User: The target is the helix-turn-helix domain-containing protein from Blautia, and the binder is a nanobody.
Target sequence: VYKRQTFHRNFNQYLNDARLNYACHRLENTSDSITNICLDSGFESQRTFNRVFKERYKISPSDYRSTCLKDMLS
Starting nanobody: QVQLVESVGGLVQPGDSLRLSCAASGPKLFRYVLAWFRQVPGKEREFVSHIYVGGYAEYADSVEGRFTISRDSAKRTVYLQMNTLAPEDTAAYYCAAAIPGDGDLTEAEDYESWGQGTLVTVSS

Structure prediction before any mutation:
């Protein structure tokens, strides 16, 4: 039981790491809509995507993209 | 692989201010949380502060209110403004970087890249 719970938490952690890494790549390198990036990253809803992304990076996906573009142009 | 280089530290008097900078370079630097740690000989590196890409910052209790971390993405530099310095702030200061994970990024083991360190001495 303990090992199964630990496995599920670790698997979900890895899955979200992969989802967010993919999302960051898309935010940095494309003009695709936030909605499409959310779905293509494997999140069930934009609400969940925004929450998980902000918990990890302390910034919304849209603000992340805006900040990245500002850094690239400077 | 991010590379980090701290500015020269200094010798100051109690009550003085000092500003450290850390030049960062490497791919995907934008994604990294940038941090300052400090170390007194014989002790482990102690968390001082970190800052996320959007400017969200956290501080160790011992420095909150006196130290301010900031980052300038255009210059790829993180700063530590240290005010009201005291002898207990004497340490080697290290710049560090990590891509955010599940943890709170307040332990040295959370960070994958480190600067060489710079000495700050507050005379007593």
């Amino acid at each position: 039981v303990y090992k199964r719970q630990t496995f599920h938490r670790n698997f979900n952690q890895y899955l979200n790491d992969a989802r967010l890494n993919y999302a960051c790549h898309r935010l940095e390198n494309t003009s695709d809509s936030i909605t499409n990036i959310c779905l293509d990253s494997g999140f069930e809803s934009q609400r969940t995507f925004n929450r998980v992304f902000k918990e990890r990076y302390k910034i919304s996906p849209s603000d992340y993209r805006s900040t990245c573009l500002k850094d690239m142009l400077s | 692989q991010v590379q980090l280089v701290e500015s020269v530290g200094g010798l100051v008097q109690p009550g003085d201010s000092l500003r450290l900078s850390c030049a960062a370079s490497g791919p995907k630097l934008f994604r990294y949380v940038l941090a300052w740690f400090r170390q007194v000989p014989g002790k482990e590196r102690e968390f001082v502060s970190h800052i996320y890409v959007g400017g969200y910052a956290e501080y160790a209790d011992s420095v909150e209110g006196r130290f301010t971390i900031s980052r300038d993405s255009a210059k790829r530099t993180v700063y530590l403004q240290m005010n009201t310095l005291a002898p207990e702030d004497t340490a080697a200061y290290y710049c560090a970087a990590a891509i955010p994970g599940d943890g709170d990024l307040t332990e040295a083991e959370d960070y994958e890249s480190w600067g060489q360190g710079t000495l700050v001495t507050v005379s007593s």
All structures and binding outcomes here are computed estimates, not measurements. In the first mutant, phenylalanine 30 to leucine (CDR1) joins tyrosine 52 to arginine (CDR2). What happens?

Model: In the parent, Phe30 lies against target Tyr64, Thr67 and Cys68, while Tyr52 covers target Tyr57 and Lys58. The pair of mutations is predicted to weaken binding greatly, so the parent stays. The model finds no dependable placement for the mutant, so its new contacts can't be read. One likely problem is that Arg52 brings positive charge towards target Lys58.

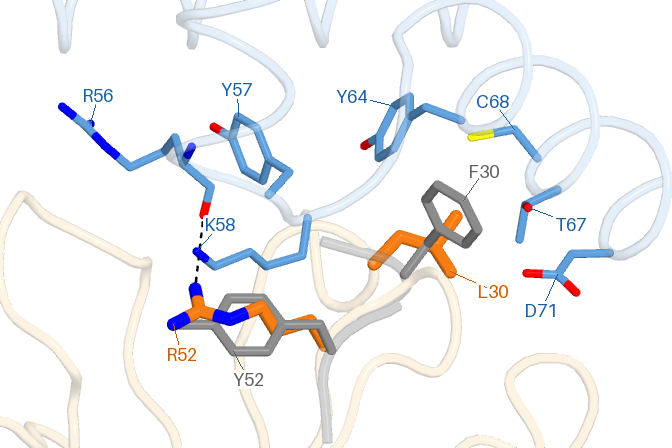
Phenylalanine 30 to leucine and tyrosine 52 to arginine near target Tyr57, Lys58, Tyr64 and Thr67, with the old side chains gray, the new ones orange and the target blue. The close-ups each come from a single predicted structure, whose polar contacts are dashed; the discussion ignores those that don't recur across predictions.

User: Next, arginine 31 to asparagine in CDR1, with tyrosine 52 to methionine. What does Arg31 do beforehand?

Model: Arg31 hydrogen-bonds to target Asn21 and forms a salt bridge with target Glu28; Tyr52 is still on target Tyr57 and Lys58. This mutant is computed to be highly unfavorable, and the parent is kept. Again the predicted placement is too uncertain to show what replaces those contacts. Asparagine has no charge to pair with Glu28, and methionine has no aromatic ring, so either loss could contribute.

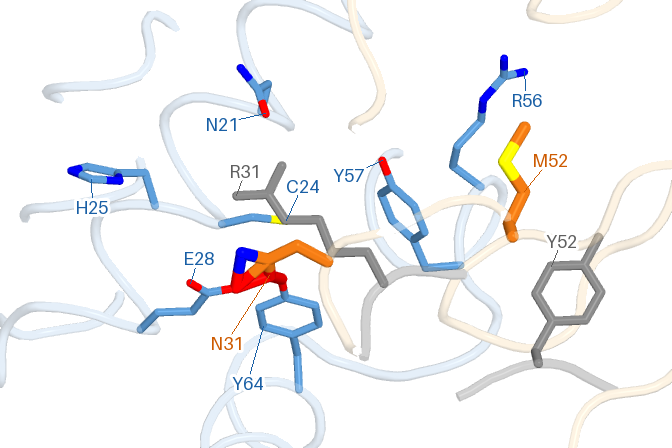
Arginine 31 to asparagine and tyrosine 52 to methionine, drawn with target Asn21, Glu28 and Tyr57.

User: Now phenylalanine 30 to leucine returns, this time with aspartate 102 to serine in CDR3. Does Asp102 matter?

Model: Asp102 has a salt bridge with target Arg56 and a hydrogen bond to target Gln13, though it also sits near the like charge of target Asp17. Phe30 has its contacts with Tyr64, Thr67 and Cys68. Predicted binding is essentially unchanged, and the parent is retained. Leu30 now rests on target Cys68 and Asp71, while Ser102 makes only slight contact with Gln13 and Arg56. The contacts alone don't explain why losing the salt bridge costs so little here.

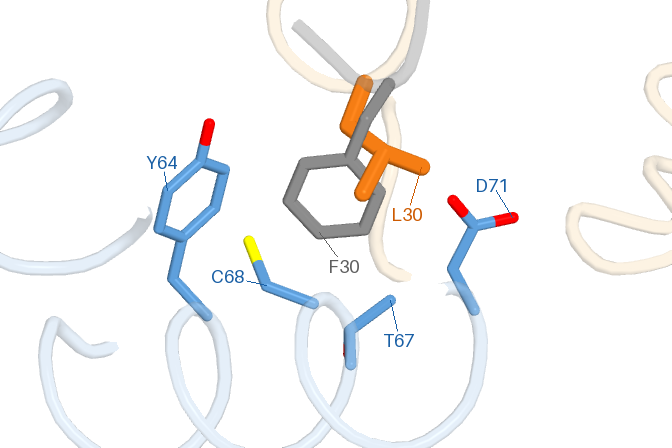
Phenylalanine 30 to leucine beside target Tyr64, Thr67, Cys68 and Asp71.

User: What about phenylalanine 30 to isoleucine with aspartate 102 to glutamate?

Model: The old residues are the same two: Phe30 on the Tyr64, Thr67 and Cys68 patch, and Asp102 by Gln13 and Arg56. Together the mutations are predicted to strengthen binding, so Ile30 and Glu102 enter the parent. Ile30 keeps contact with target Thr67 and Cys68 but not Tyr64. Glu102 preserves the salt bridge with Arg56 and still touches Gln13, without the hydrogen bond. Both swaps conserve character, greasy for greasy and acid for acid, but the contacts don't show where the gain comes from.

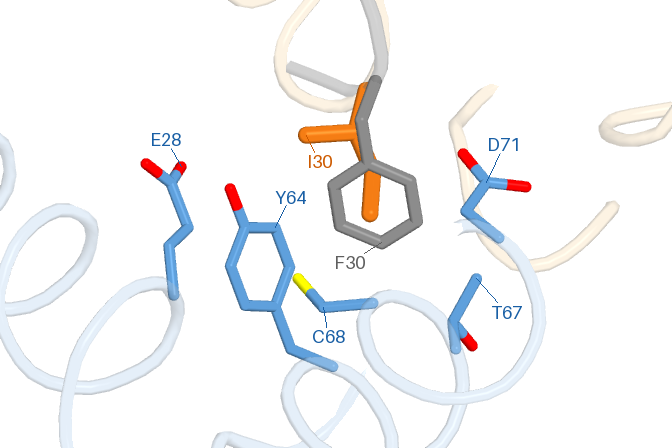
Phenylalanine 30 to isoleucine, with target Tyr64, Thr67 and Cys68.

User: From that parent, a mutant takes arginine 31 to tryptophan, tyrosine 52 to lysine, isoleucine 99 to asparagine and glycine 101 to leucine. What is at stake?

Model: Arg31 now touches target Cys24 and keeps its salt bridge with Glu28. Tyr52 holds Tyr57 and Lys58, Ile99 grazes Tyr57, and the backbone of Gly101 hydrogen-bonds to Arg56; both of these last two are in CDR3. The combination is predicted to weaken binding severely, and the parent stands. No reliable arrangement emerges for the new side chains. Trp31 cannot replace arginine's charge, and Lys52 faces another lysine, but the four effects can't be separated.

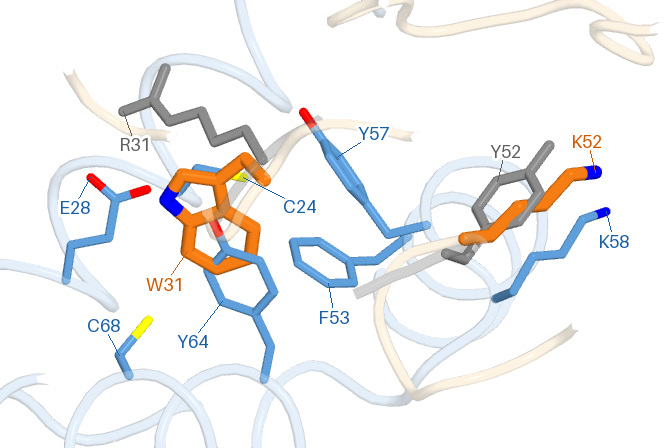
Arginine 31 to tryptophan and tyrosine 52 to lysine, laid onto the parent's pose near target Glu28, Tyr57 and Lys58.

User: And isoleucine 30 to proline, arginine 31 to methionine, isoleucine 99 to leucine and glutamate 102 to threonine?

Model: Before the change, Ile30 meets target Thr67 and Cys68, Arg31 pairs with Glu28, Ile99 brushes Tyr57, and Glu102 pairs with Arg56. The mutant is computed to be very unfavorable, leaving the parent in place. Pro30 contacts Tyr64 and Cys68, Met31 contacts Cys24 and Tyr57, Thr102 stays on Gln13, and Leu99 has no lasting contact. Gly101 loses its backbone hydrogen bond to Arg56. Elsewhere, the binder's Ala74 backbone bonds to target Ser74, and its Arg76 gains a salt bridge with Asp71. These gains may not repay the two lost salt bridges, at Glu28 and Arg56.

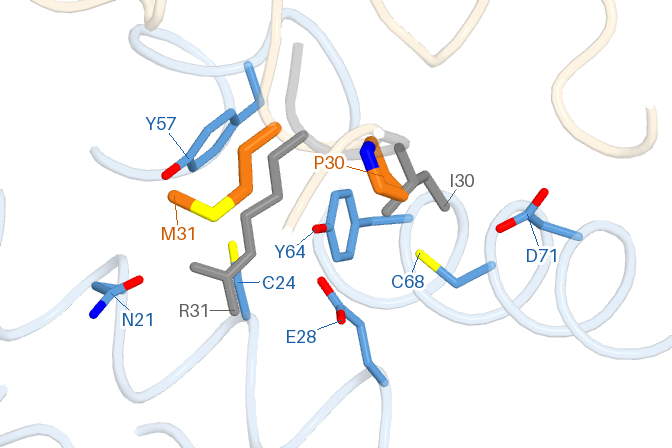
Isoleucine 30 to proline and arginine 31 to methionine, shown with target Cys24, Glu28, Tyr64 and Cys68.

User: Then isoleucine 30 to asparagine, plus three in CDR2: tyrosine 52 to phenylalanine, glycine 54 to aspartate and tyrosine 56 to arginine.

Model: Ile30 sits on target Thr67 and Cys68, Tyr52 on Tyr57 and Lys58, and Tyr56 on Lys58, while Gly54 just reaches Ile59. Predicted binding falls sharply, so none of these mutations is carried forward. The mutant's placement is unreliable, hiding any new contacts. Polar Asn30 suits a greasy contact poorly, and Arg56 of the binder would put positive charge near Lys58; Phe52 keeps the ring but loses the hydroxyl. Which matters most is unresolved.

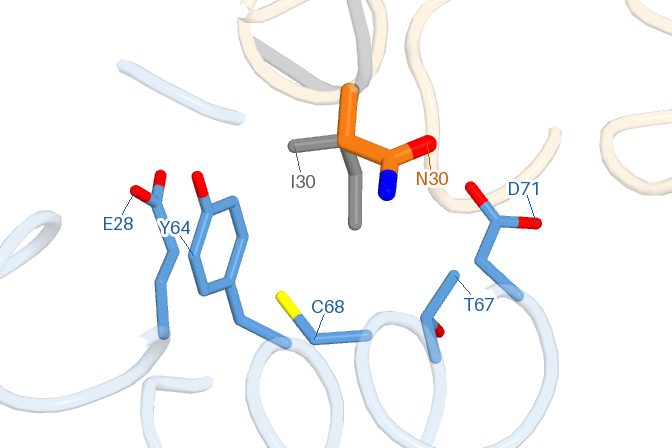
Isoleucine 30 to asparagine, laid onto the parent's pose by target Thr67, Cys68 and Asp71.

User: Tyrosine 52 to arginine comes back, now with glutamate 102 to glycine. How does that go?

Model: Tyr52 is the residue on target Tyr57 and Lys58, and Glu102 the one that touches Gln13 and pairs with Arg56. The mutant is predicted to weaken binding by a large margin; the parent remains. Its interface can't be placed with any assurance. Arg52 again brings like charge to Lys58, and Gly102 has no side chain with which to answer Arg56, so both mutations are plausible contributors.

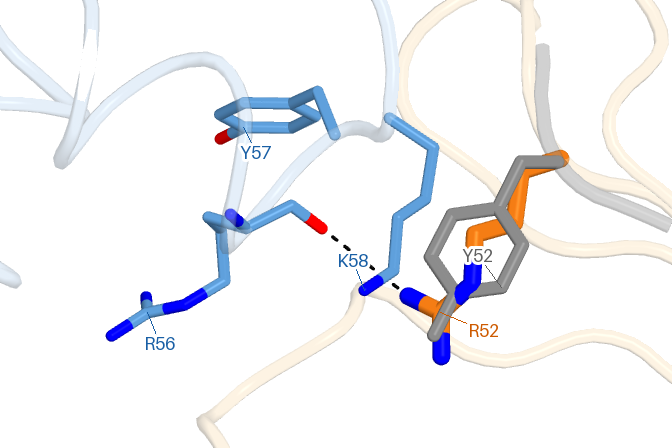
Tyrosine 52 to arginine near target Arg56, Tyr57 and Lys58.

User: Consider three histidines, replacing lysine 28, isoleucine 30 and tyrosine 56, together with aspartate 110 to tyrosine in CDR3.

Model: Lys28, in CDR1, and Asp110 have no stable target contact. Ile30 covers target Thr67 and Cys68, and Tyr56 covers Lys58. This set is computed to be favorable, and all four mutations join the parent. His30 reaches Tyr64, Cys68 and Asp71, adding a hydrogen bond to Asp71. His56 stays on Lys58, His28 grazes Glu28, and Tyr110 remains without steady contact. The binder's Ser73 also gains a hydrogen bond to Asp71, though Gly101 loses its backbone bond to Arg56. The new polar contacts at Asp71 are a likely help, but no single mutation is isolated.

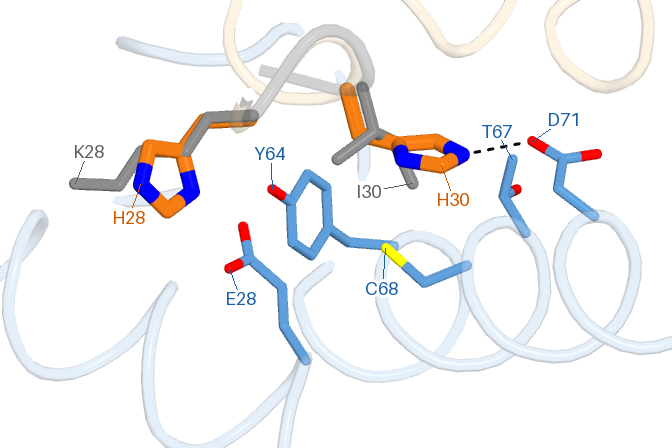
Lysine 28 to histidine and isoleucine 30 to histidine, with target Glu28, Tyr64, Cys68 and Asp71.

User: Now two small changes: glycine 54 to serine and glycine 103 to serine, in CDR2 and CDR3.

Model: Gly54 only skims target Ile59, and Gly103 has no steady contact. The pair is predicted to weaken binding plainly, if less drastically than many mutants, and the parent is unchanged. Ser54 actually gains contact with Ile59 and a side-chain hydrogen bond to the backbone of target Lys58. Ser103 still touches nothing consistently, while Glu102 loses a hydrogen bond to Gln13. That loss may contribute, but the contacts don't fully account for the result.

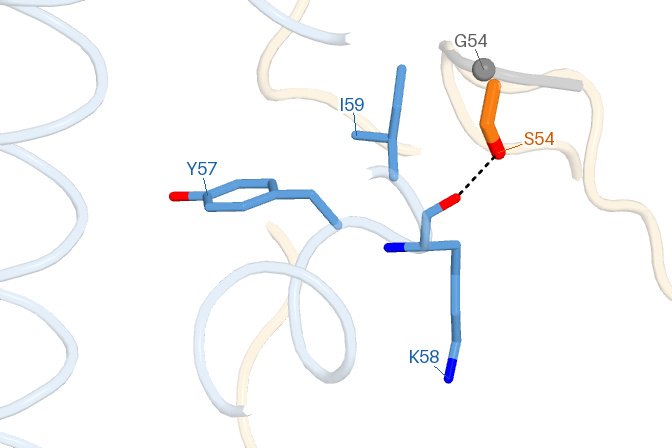
Glycine 54 to serine beside target Tyr57, Lys58 and Ile59.

User: Another mutant has arginine 31 to tryptophan, tyrosine 52 to leucine, valine 53 to glutamine and proline 100 to phenylalanine. What do the old residues hold?

Model: Arg31 holds target Cys24 and Glu28, Tyr52 holds Tyr57 and Lys58, Val53 in CDR2 lies on Tyr64, and Pro100 in CDR3 lies on Arg56 and Tyr57. Together the replacements are computed to be extremely unfavorable, so the parent persists. There is no trustworthy picture of the new contacts. The mutant gives up the charge facing Glu28 and puts a polar glutamine where valine met an aromatic ring; either could hurt.

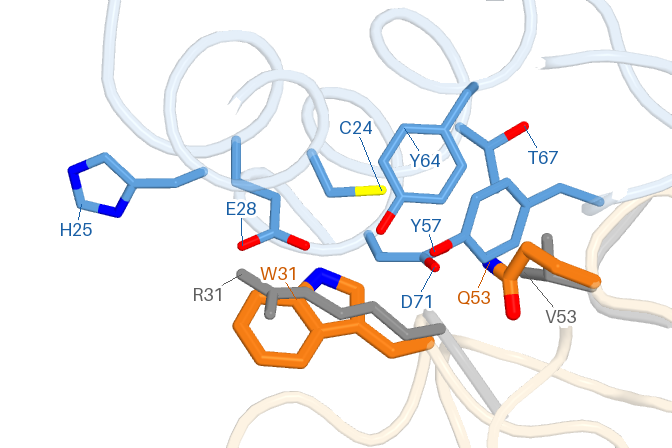
Arginine 31 to tryptophan and valine 53 to glutamine, laid onto the parent's pose near target Glu28, Tyr64 and Thr67.

User: Try arginine 31 to methionine, tyrosine 52 to isoleucine, proline 100 to tryptophan and glycine 101 to tyrosine.

Model: Here Arg31 pairs with target Glu28, Tyr52 covers Tyr57 and Lys58, Pro100 covers Arg56 and Tyr57, and Gly101 lightly touches Arg56. Binding is predicted to weaken greatly, and the parent holds. The model can't settle the mutant against the target. Two bulky aromatics replace small residues in CDR3, so crowding is possible, alongside the loss of Arg31's charge and Tyr52's ring.

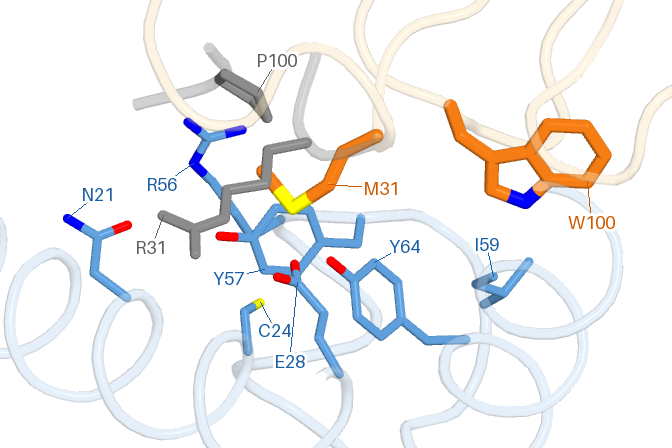
Arginine 31 to methionine and proline 100 to tryptophan, with target Glu28, Arg56 and Tyr57.

User: Next come valine 53 to leucine, histidine 56 to tyrosine, glycine 101 to isoleucine and glutamate 102 to aspartate.

Model: Val53 contacts target Tyr64, His56 contacts Lys58, Gly101 barely meets Arg56, and Glu102 touches and hydrogen-bonds to Gln13. The group is predicted to strengthen binding, and all four become part of the parent. Leu53 extends from Tyr64 to Thr67, Tyr56 stays on Lys58, and Ile101 slightly touches Arg9 and Arg56. Asp102 trades Gln13 for a salt bridge with Arg56. Leucine's extra greasy surface and the restored charge pairing are reasonable causes, though untested separately.

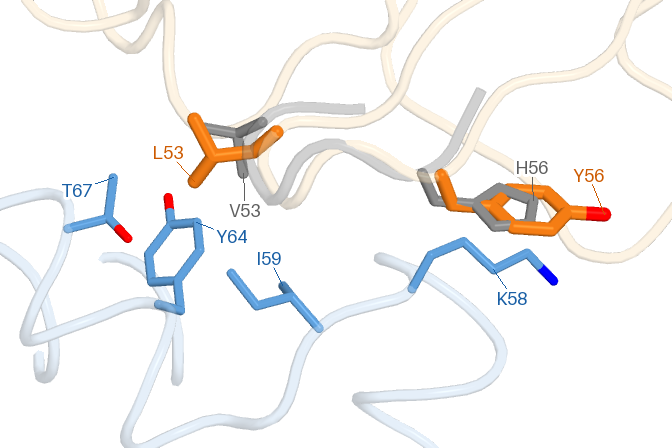
Valine 53 to leucine and histidine 56 to tyrosine around target Lys58, Tyr64 and Thr67.

User: From there: arginine 31 to valine, tyrosine 52 to leucine, proline 100 to alanine and aspartate 102 to lysine?

Model: Those residues hold target Glu28 and Cys24 (Arg31), Tyr57 and Lys58 (Tyr52), Arg56 and Tyr57 (Pro100), and Arg56 by salt bridge (Asp102). The mutant is computed to be strongly unfavorable; the parent is kept. Its contacts are too poorly defined to interpret. Lys102 would turn attraction to Arg56 into repulsion, while Val31 abandons the pairing with Glu28.

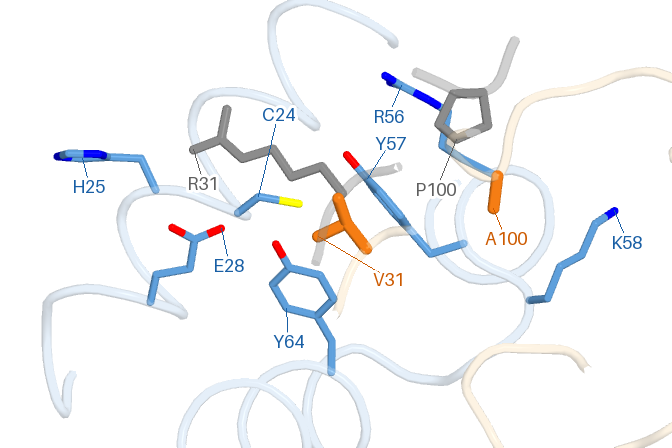
Arginine 31 to valine and proline 100 to alanine, drawn with target Glu28, Arg56 and Tyr57.

User: What if arginine 31 to asparagine is paired with leucine 53 to tyrosine?

Model: Arg31 touches target Cys24 and pairs with Glu28; Leu53 rests on Tyr64 and Thr67. Predicted binding drops steeply, and the parent survives. Yet Asn31 hydrogen-bonds to Asn21 and touches Cys24 and Tyr57. Tyr53 spans Tyr64, Thr67, Cys68 and Asp71, with hydrogen bonds to Asp71 and to the backbone of Thr67 and Cys68. In exchange, His30 loses its contact and hydrogen bond with Asp71, and Ala74 loses its backbone bond there. Tyr53 seems to displace His30, while the Glu28 salt bridge disappears.

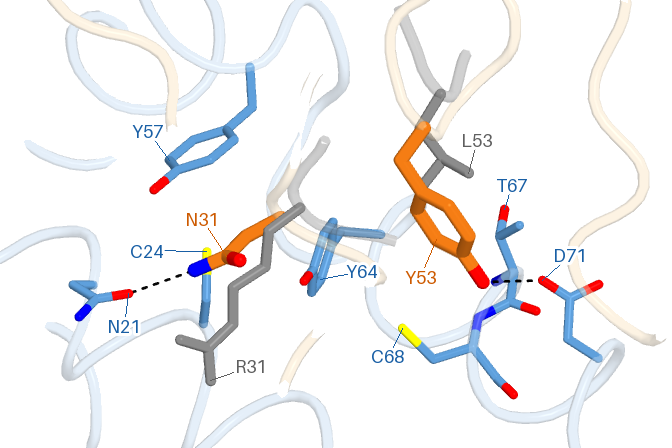
Arginine 31 to asparagine and leucine 53 to tyrosine, near target Asn21, Tyr64, Cys68 and Asp71.

User: And arginine 31 to valine, tyrosine 52 to aspartate, glycine 54 to tryptophan and tyrosine 56 to phenylalanine?

Model: Arg31 has its salt bridge with target Glu28, Tyr52 its contacts with Tyr57 and Lys58, Gly54 a faint touch on Ile59, and Tyr56 its place on Lys58. The set is predicted to weaken binding profoundly, so the parent is retained. No replacement contacts can be assigned reliably. Losing both Arg31's charge and Tyr52's ring is a plausible cause, with bulky Trp54 another suspect.

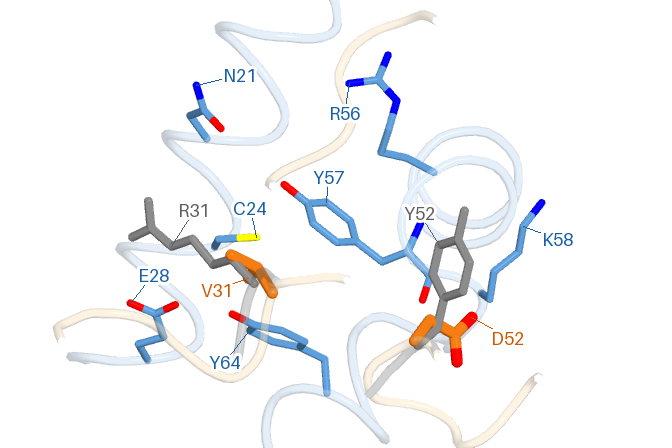
Arginine 31 to valine and tyrosine 52 to aspartate, laid onto the parent's pose by target Glu28, Tyr57 and Lys58.

User: Finally for this parent, tyrosine 56 to glutamate with aspartate 102 to glutamate?

Model: Tyr56 covers target Lys58, and Asp102 pairs with Arg56. The mutant is computed to be about neutral, so the parent isn't replaced. Glu56 still contacts Lys58. Glu102 forms salt bridges with both Arg9 and Arg56 and touches Gln13, but also comes near the like charge of Asp17. That repulsion may offset the added attraction.

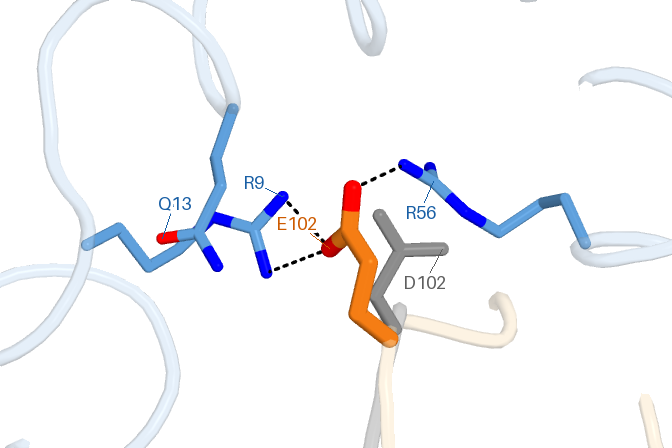
Aspartate 102 to glutamate, with target Arg9, Gln13 and Arg56.

User: Which design is best overall, and what does this target want from a binder?

Model: The best is the parent established by the mutant with Leu53, Tyr56, Ile101 and Asp102. It also carries His28, His30 and Tyr110, and is predicted to bind far more strongly than the start.
Final nanobody: QVQLVESVGGLVQPGDSLRLSCAASGPHLHRYVLAWFRQVPGKEREFVSHIYLGGYAEYADSVEGRFTISRDSAKRTVYLQMNTLAPEDTAAYYCAAAIPIDGDLTEAEYYESWGQGTLVTVSS

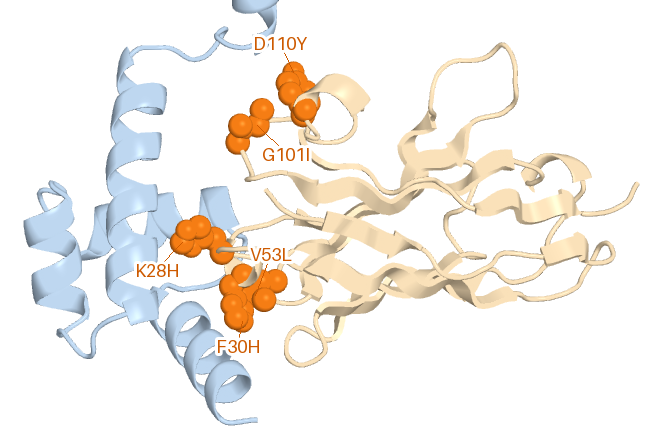
The whole final complex, with the target pale blue, the binder pale orange and the side chains that differ from the start as orange spheres.

The predictions favor keeping Tyr52 on target Tyr57 and Lys58: every mutant that changes it fares far worse, whether the substitute is charged, greasy or phenylalanine, although always alongside other mutations. They also favor a positive Arg31 facing Glu28, and a compact Pro100 against Arg56 and Tyr57; their replacements, too, appear only in poor combinations. Position 30 accepts greasy side chains, but histidine, which can also bond to Asp71, belongs to the best design. At position 53, leucine suits Tyr64 and Thr67; glutamine and tyrosine appear only in losing mutants. An acid at 102 suits Arg56, and aspartate and glutamate both work, though serine's neutral result means the acid isn't proven essential. Position 56 is more tolerant: tyrosine, histidine and glutamate all keep contact with Lys58. What to avoid, with less certainty, is positive charge near Lys58 or Arg56, and any substitution of Gly54.